Mutating an antibody against an ascorbate transporter subunit

A protein surface rich in charged and polar groups is already well served by water. An antibody that covers it must replace the water it displaces with suitable partners, while fitting closely against whatever nonpolar surface lies between them. That was the problem posed by this site on the PTS ascorbate transporter subunit IIB of Aerococcus christensenii, where a highly charged helix lay beside several loops. All structures and binding effects described here were computed, and none was measured in an experiment.

Target sequence: MLKIVAACGNGMGSSLMVKLKIESVCQEMGIDAHIDHMSIGDAKNVYRNYDIIICSQALLHNFSQLENIKVIGLRNLLSTEEIKEKFIENDIK

Starting antibody Fv: VH: EVQLVQSGAEVKKPGESLRISCKGSGYTFTKHYIEWVRQMPGKGLEWMGDIRPGFSRKTYSPSFQGHVTISADKSISTAYLQWSSLKASDTAMYYCARDRTSNPYAFEYWGQGTLVTVSS VL: DIVMTQTPLSLPVTPGEPASISCKSSQSLFREDVGKDDLTWYLQKPGQSPQLLIYWASKRASGVPDRFSGSGSGTDFTLKISRVEAEDVGVYYCQNFINNRATFGQGTKLEIK

Predicted structure:
Amino acid sequence: MLKIVAACGNGMGSSLMVKLKIESVCQEMGIDAHIDHMSIGDAKNVYRNYDIIICSQALLHNFSQLENIKVIGLRNLLSTEEIKEKFIENDIK
Amino acid sequence: EVQLVQSGAEVKKPGESLRISCKGSGYTFTKHYIEWVRQMPGKGLEWMGDIRPGFSRKTYSPSFQGHVTISADKSISTAYLQWSSLKASDTAMYYCARDRTSNPYAFEYWGQGTLVTVSS
Amino acid sequence: DIVMTQTPLSLPVTPGEPASISCKSSQSLFREDVGKDDLTWYLQKPGQSPQLLIYWASKRASGVPDRFSGSGSGTDFTLKISRVEAEDVGVYYCQNFINNRATFGQGTKLEIK
């Protein structure tokens, strides 16, 4: 089971919507995943509990020095099409 | 160095088809969007749409949907803008652009433009 | 669609004098996902492609002189040039990418008088 966290720069509301979109994509693609949502800062503190961080592409630099974790940036965080593309591109199964 | 090189100027008649090109180099072509921007003579900039070449996923401005087709050939790192039937009102300069790495909403790299003239 | 309104549309300036351009949007440009305003400024010099000046409302792009500064938030933004030089002539555009669509202001033509 993959552990995924949606991280947002301005609080929990935006990250919740991204979480819901990721859940929808995982269901469509048949991926067994648990998805959490939190702030960028919280995600940096607990990233070792996760396989994947998903955030805005503009915020990828916040995670640049983390090891043993895949970080995926989205231009449109509410686009299920973009999430699927990024999962395929990063070999997420 | 990131570069976007566009095809040369075109002179066409109404009703003719046209495809213009934008070749990207100096970066991974399939990892970035190519944006298309129109500038009618003496007018401002208008966003037409974009494409993510790796997946052929496209977005069109409502003003241009159904009028133009955006496409790409990732094997030669080239994006295209095409019309099946040109109108005189399509006379304009057409730019392609790519985002800034640290801000996907700002267009840092621009092609030199392709002037399209459509007249009887 | 978000309407971007620039004022003035024409801005004649004397070299060495300051210049100020306003850009107002019909909706907030604040991106909660990033925590920044999605407002970008471009300069299009005569006969050239547009060039990026300012992004995130106030961040200067690489190579842009520090006489250019951007400010504002929400719906009201300003580009300032502390001392206009001859090379600054051209058309200035503001832009946002809210709702997965780029929208430009109508442009402000800066000229030497």

Heavy-chain residues carry the prefix H:, light-chain residues carry L:, and target residues have no prefix. Numbering is sequential along each chain and follows no antibody scheme.

In the starting model, the target's R75 sat among the aromatic rings of H:Y33, H:Y105 and L:F97 and formed salt bridges with H:E35 and H:D50. CDR-H2 lay along the helix spanning E81 to E89, while CDR-L1 reached the loop bearing G9 and N10. A script chose the mutations, and each variant was built on the running best, initially the starting design, and compared with it.

What H:Y33F/H:S102D did, in the prediction, was sharply reduce binding. H:Y33 in CDR-H1 had packed against R75, and H:S102 in CDR-H3 had only grazed A58. The variant could not be placed reliably on the target, so its contacts were unknown. Removing the tyrosine hydroxyl or bringing a carboxylate near a nonpolar alanine might each have been costly, but the pair could not be separated.

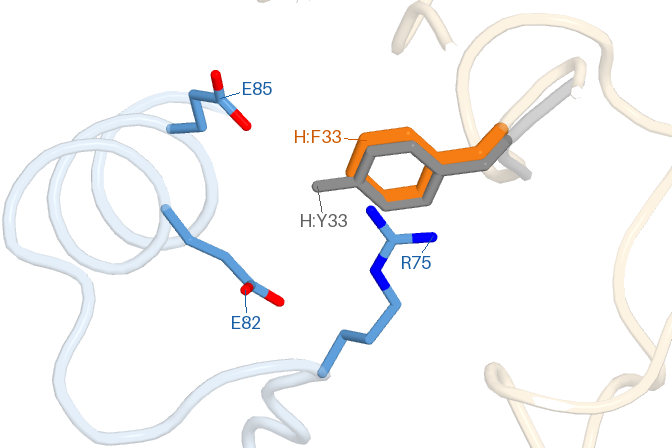
H:Y33F near R75, E82 and E85, with the old side chain in gray, the new one in orange and target residues in blue, as in every close-up. These views use one predicted model apiece and draw its polar contacts as dashes; the description keeps to bonds found in a majority of the models.

In the H:D50T/H:F55L variant, the predicted interaction with the target was greatly weakened. Both positions lay in CDR-H2, where H:D50 had paired with R75 and H:F55 had rested on E85, I88 and E89. No dependable binding geometry emerged. Threonine cannot form a salt bridge and leucine offers less flat surface than phenylalanine, so either could have contributed.

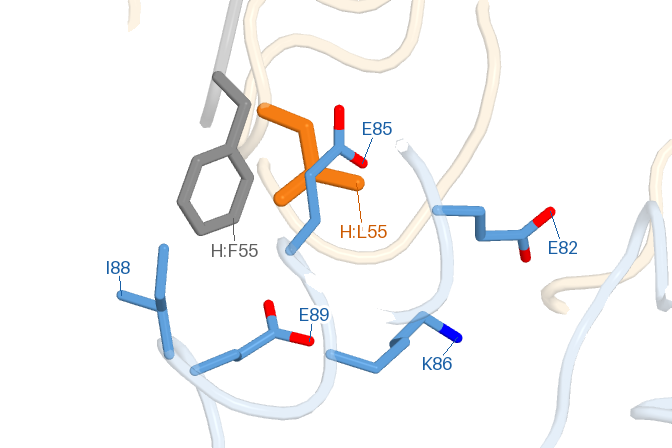
H:F55L, with the variant laid onto the earlier design's pose, beside E85, I88 and E89.

By the model's reckoning, H:P104W was a far weaker binder than the running best. This CDR-H3 proline had nestled against Q57, A58 and R75, and with tryptophan the model found no convincing arrangement of the complex. A large indole may not have fitted the space, and the loop also lost the backbone restraint that proline provides.

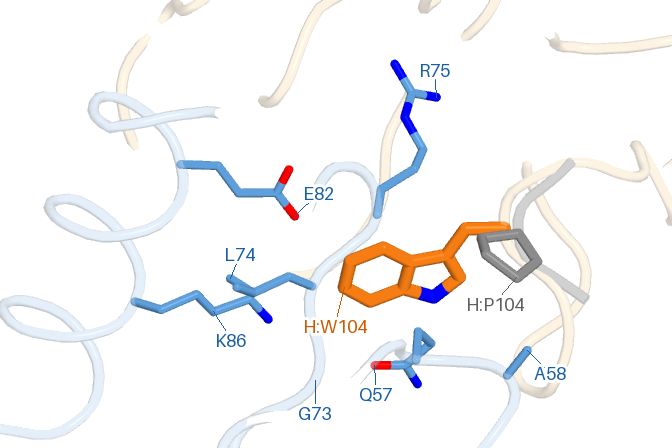
H:P104W among Q57, A58 and R75.

When H:D99N was introduced, the modelled complex was much weaker. The aspartate, in CDR-H3, had made only glancing contact with Q57, yet its neutral counterpart left the antibody's placement uncertain. So slight a contact did not explain the result. The charge may have supported the loop's shape or the electrostatics around nearby R75.

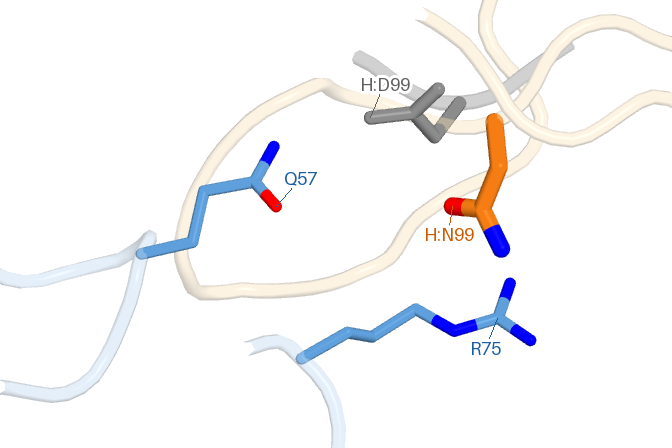
H:D99N, overlaid on the earlier design's pose, with Q57 and R75.

The computed interface of L:F97W was better than that of the running best. Both the old and new rings at this CDR-L3 position packed on R75. Elsewhere, H:P104 gained a backbone hydrogen bond to R75, and H:R57 lost its packing against E82. Tryptophan's broader, more electron-rich ring is a good partner for a guanidinium group, which plausibly explained the gain. The mutation was carried forward.

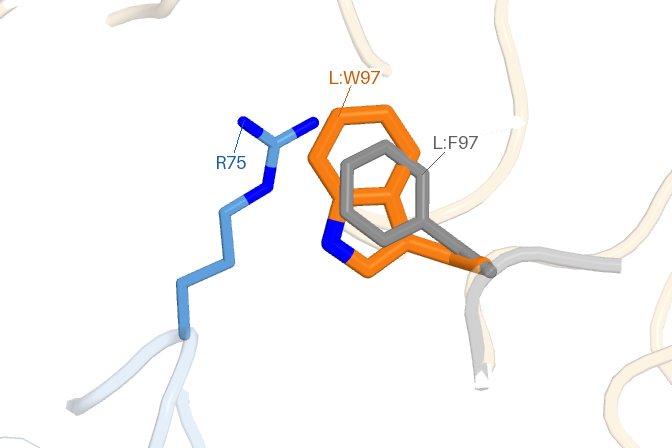
L:F97W beside R75.

L:R31D/L:N100M appeared highly detrimental to predicted binding. L:R31 in CDR-L1 had no consistent contact with the target, whereas L:N100 in CDR-L3 had packed against N76 and hydrogen-bonded to it. The variant's position on the target was unresolved. Methionine may have been a poor neighbour for the amide of N76, though the charge reversal in CDR-L1 could also have mattered.

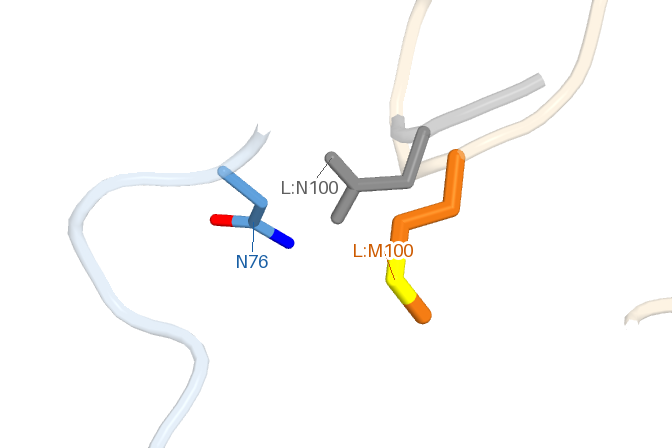
L:N100M beside N76.

What H:Y105V did, according to the model, was cut binding severely. This CDR-H3 tyrosine had both packed on R75 and hydrogen-bonded to its backbone. With valine, no trustworthy complex was obtained. A short, branched side chain has neither the ring nor the hydroxyl, and probably left the arginine poorly enclosed.

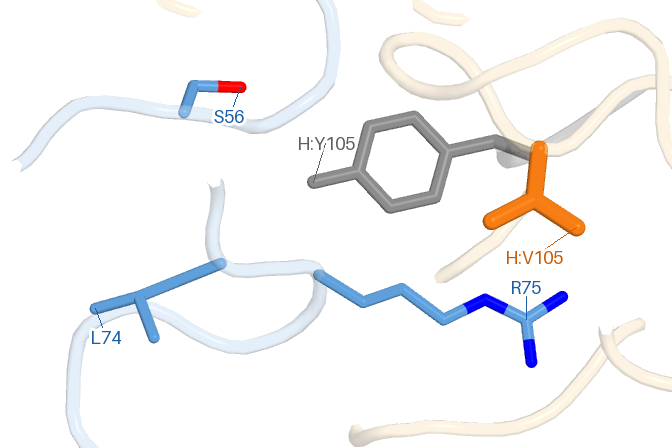
H:Y105V, superimposed on the earlier design's pose, with S56, L74 and R75.

In the H:Y33W/L:W97E variant, the computed interaction was drastically weakened. Both original rings had lain against R75, and the altered antibody could not be docked with any assurance. Glutamate might seem a natural partner for arginine, but R75 already had acidic partners, and another may not have made up for a lost ring. Crowding by tryptophan at H:33 was also possible.

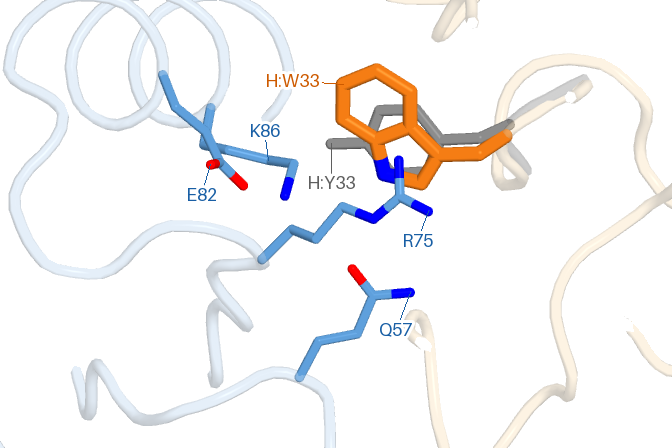
H:Y33W, set onto the earlier design's pose, with Q57, R75, E82 and K86.

The model judged L:D33G a much weaker binder than the running best. This CDR-L1 aspartate had packed on L77 and formed a main-chain hydrogen bond with G9. The glycine variant gave no reliable geometry. Glycine can make the same backbone bond in principle, but it has no side chain to pack, and its flexibility may have unsettled the loop.

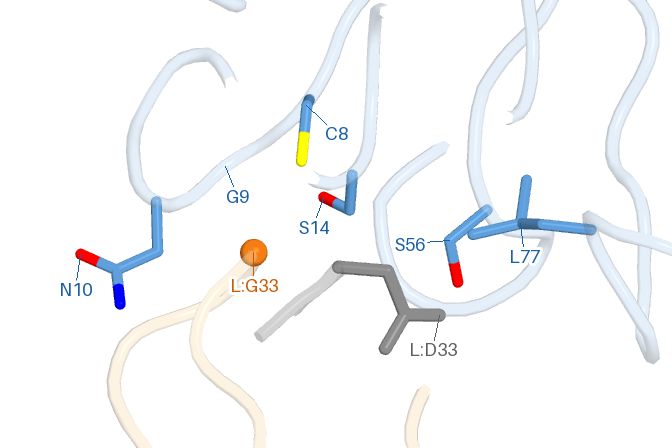
L:D33G, laid onto the earlier design's pose, with G9, N10 and L77.

When L:N100D was introduced, the predicted complex was tighter. The aspartate still packed against N76, although the asparagine's hydrogen bond to it was not seen in this model, nor was the backbone bond from H:P104 to R75. The contacts therefore did not account for the gain. One possibility was that a side chain of the same size with a negative charge suited the surroundings of R75. The mutation joined L:F97W in the running best.

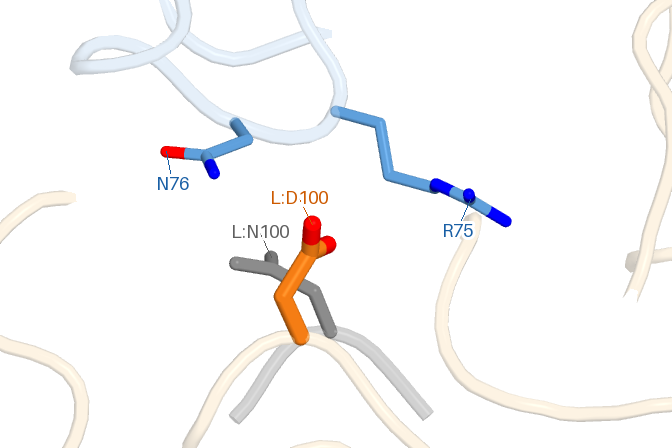
L:N100D with R75 and N76.

For H:D50E/H:R52Y, the modelled interface was better than that of the running best. The longer glutamate at H:50 kept the salt bridge with R75. H:R52, also in CDR-H2, had paired with E89 but sat close to the like charge of K86. The tyrosine hydrogen-bonded to both K86 and E89 and packed on E89, while L:D100 lost its packing on N76. A neutral hydroxyl can both donate and accept hydrogen bonds, so it plausibly suited these oppositely charged neighbours. Neither mutation was tested alone, and both were carried forward.

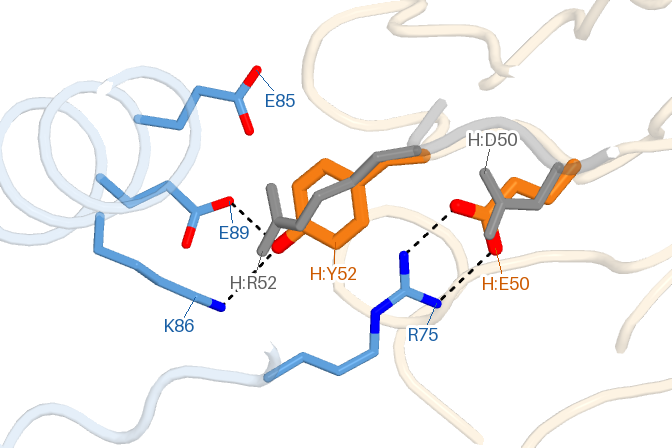
H:R52Y and H:D50E with R75, E85, K86 and E89.

H:P104H appeared very harmful to computed binding. Histidine kept the proline's contacts with Q57 and R75 but lost the one with A58. The larger, polar ring seemed unable to settle against the alanine as proline had.

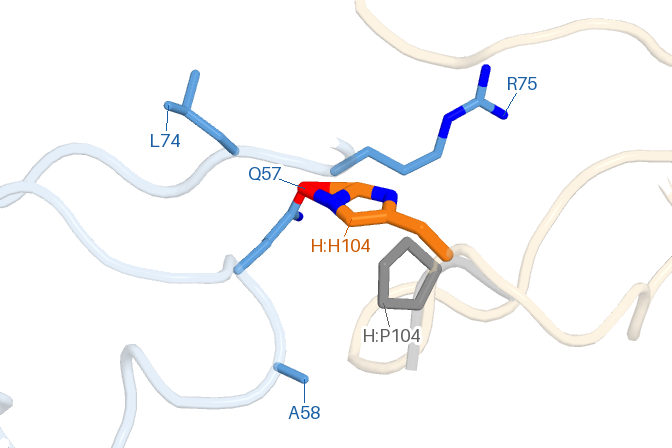
H:P104H with Q57, A58, L74 and R75.

The predicted effect of H:P104E was a steep drop in binding. Glutamate likewise touched Q57 and R75 but not A58, and it formed no salt bridge with the arginine. In the light chain, L:F30 picked up packing on N10 while L:D33 lost L77. The carboxylate probably paid for leaving water without finding a partner.

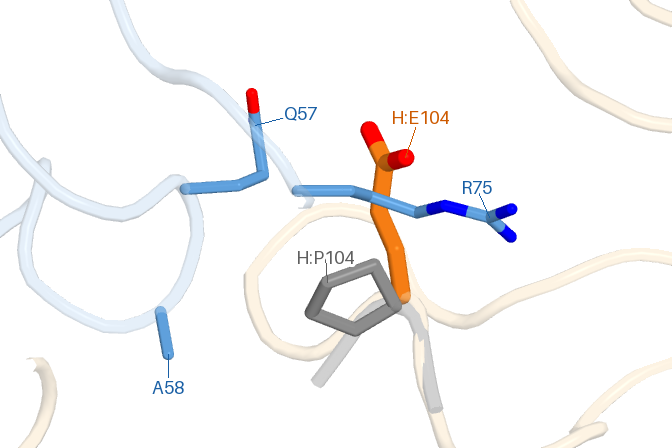
H:P104E with Q57, A58 and R75.

In the H:G54K/L:V34I variant, the modelled interaction was weakened. H:G54 in CDR-H2 had no stable target contact, and the lysine packed on E89 without forming a salt bridge. In CDR-L1, isoleucine kept the valine's contact with A58 and also reached S56. The added contacts did not explain the decline, which might have reflected strain from replacing a loop glycine or crowding by the isoleucine.

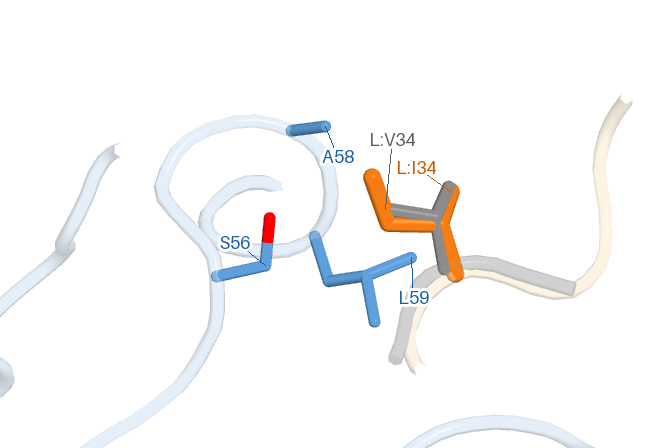
L:V34I with S56, A58 and L59.

By the model's estimate, H:F55Y bound far more weakly than the running best. The tyrosine still packed on E85 and E89 and added a hydrogen bond to the backbone of E85. However, it lost I88, and H:Y52 no longer packed on E89. Accommodating the hydroxyl apparently drew the ring away from a nonpolar patch on the helix, a loss the new bond did not repay.

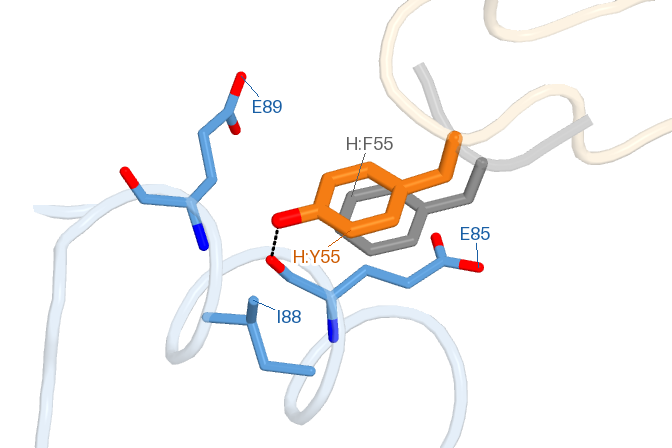
H:F55Y with E85, I88 and E89.

With H:P104V in place, the computed complex was much weaker. Valine contacted Q57 and R75 but missed A58, and the backbone hydrogen bond from H:T101 to Q57 disappeared. Since even a small nonpolar replacement fared as the bulky, polar and charged ones had, proline's particular shape and its hold on the loop seemed to be what mattered.

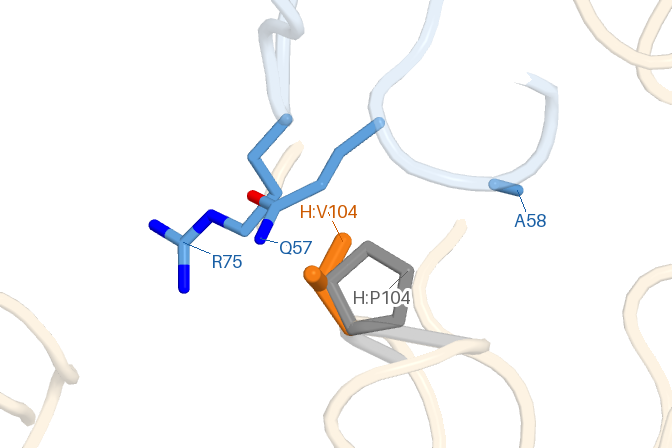
H:P104V with Q57, A58 and R75.

The predicted interface of H:Y52F/H:Y105E was far worse than that of the running best. Phenylalanine at H:52 lost the hydrogen bonds to K86 and E89 and only brushed E85 and E89. Glutamate at H:105 still packed on R75 but lost the bond to its backbone. In addition, H:R57 came near the like charge of R75, and H:P104 lost A58. Both tyrosine hydroxyls had been in use, so either loss could have contributed.

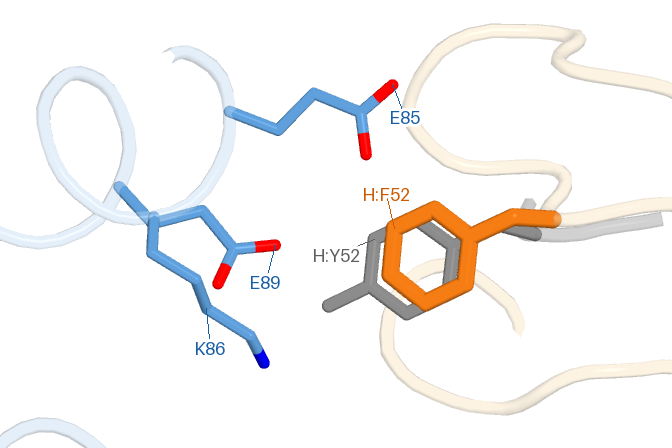
H:Y52F with E85, K86 and E89.

The best design overall was H:D50E/H:R52Y/L:F97W/L:N100D, predicted to bind far better than the start. Its interface was modelled with confidence and included a hydrogen bond between L:D100 and N76.

Final sequence: VH: EVQLVQSGAEVKKPGESLRISCKGSGYTFTKHYIEWVRQMPGKGLEWMGEIYPGFSRKTYSPSFQGHVTISADKSISTAYLQWSSLKASDTAMYYCARDRTSNPYAFEYWGQGTLVTVSS VL: DIVMTQTPLSLPVTPGEPASISCKSSQSLFREDVGKDDLTWYLQKPGQSPQLLIYWASKRASGVPDRFSGSGSGTDFTLKISRVEAEDVGVYYCQNWINDRATFGQGTKLEIK

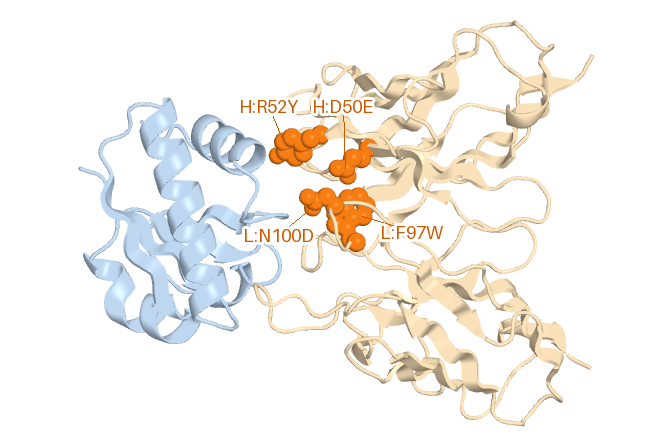
The whole final complex, with the target in pale blue, the antibody in pale orange and the side chains that differ from the start as orange spheres.

The predictions favored a binder built around R75, enclosing it with the rings of H:Y33, H:Y105 and L:W97 and balancing its charge with H:E35 and H:E50. Along the helix, they favored a hydroxyl-bearing ring at H:52 for K86 and E89 and a plain phenyl ring at H:55 for I88, with H:R57 paired to E85. Against the loops, they favored proline at H:104 beside Q57 and A58, and aspartates at H:99, at L:33 near G9 and L77, and at L:100 next to N76. They argued against replacing that proline, neutralizing H:D99, reducing L:D33 to glycine, adding a hydroxyl at H:55, or trading the rings around R75 for small or acidic side chains.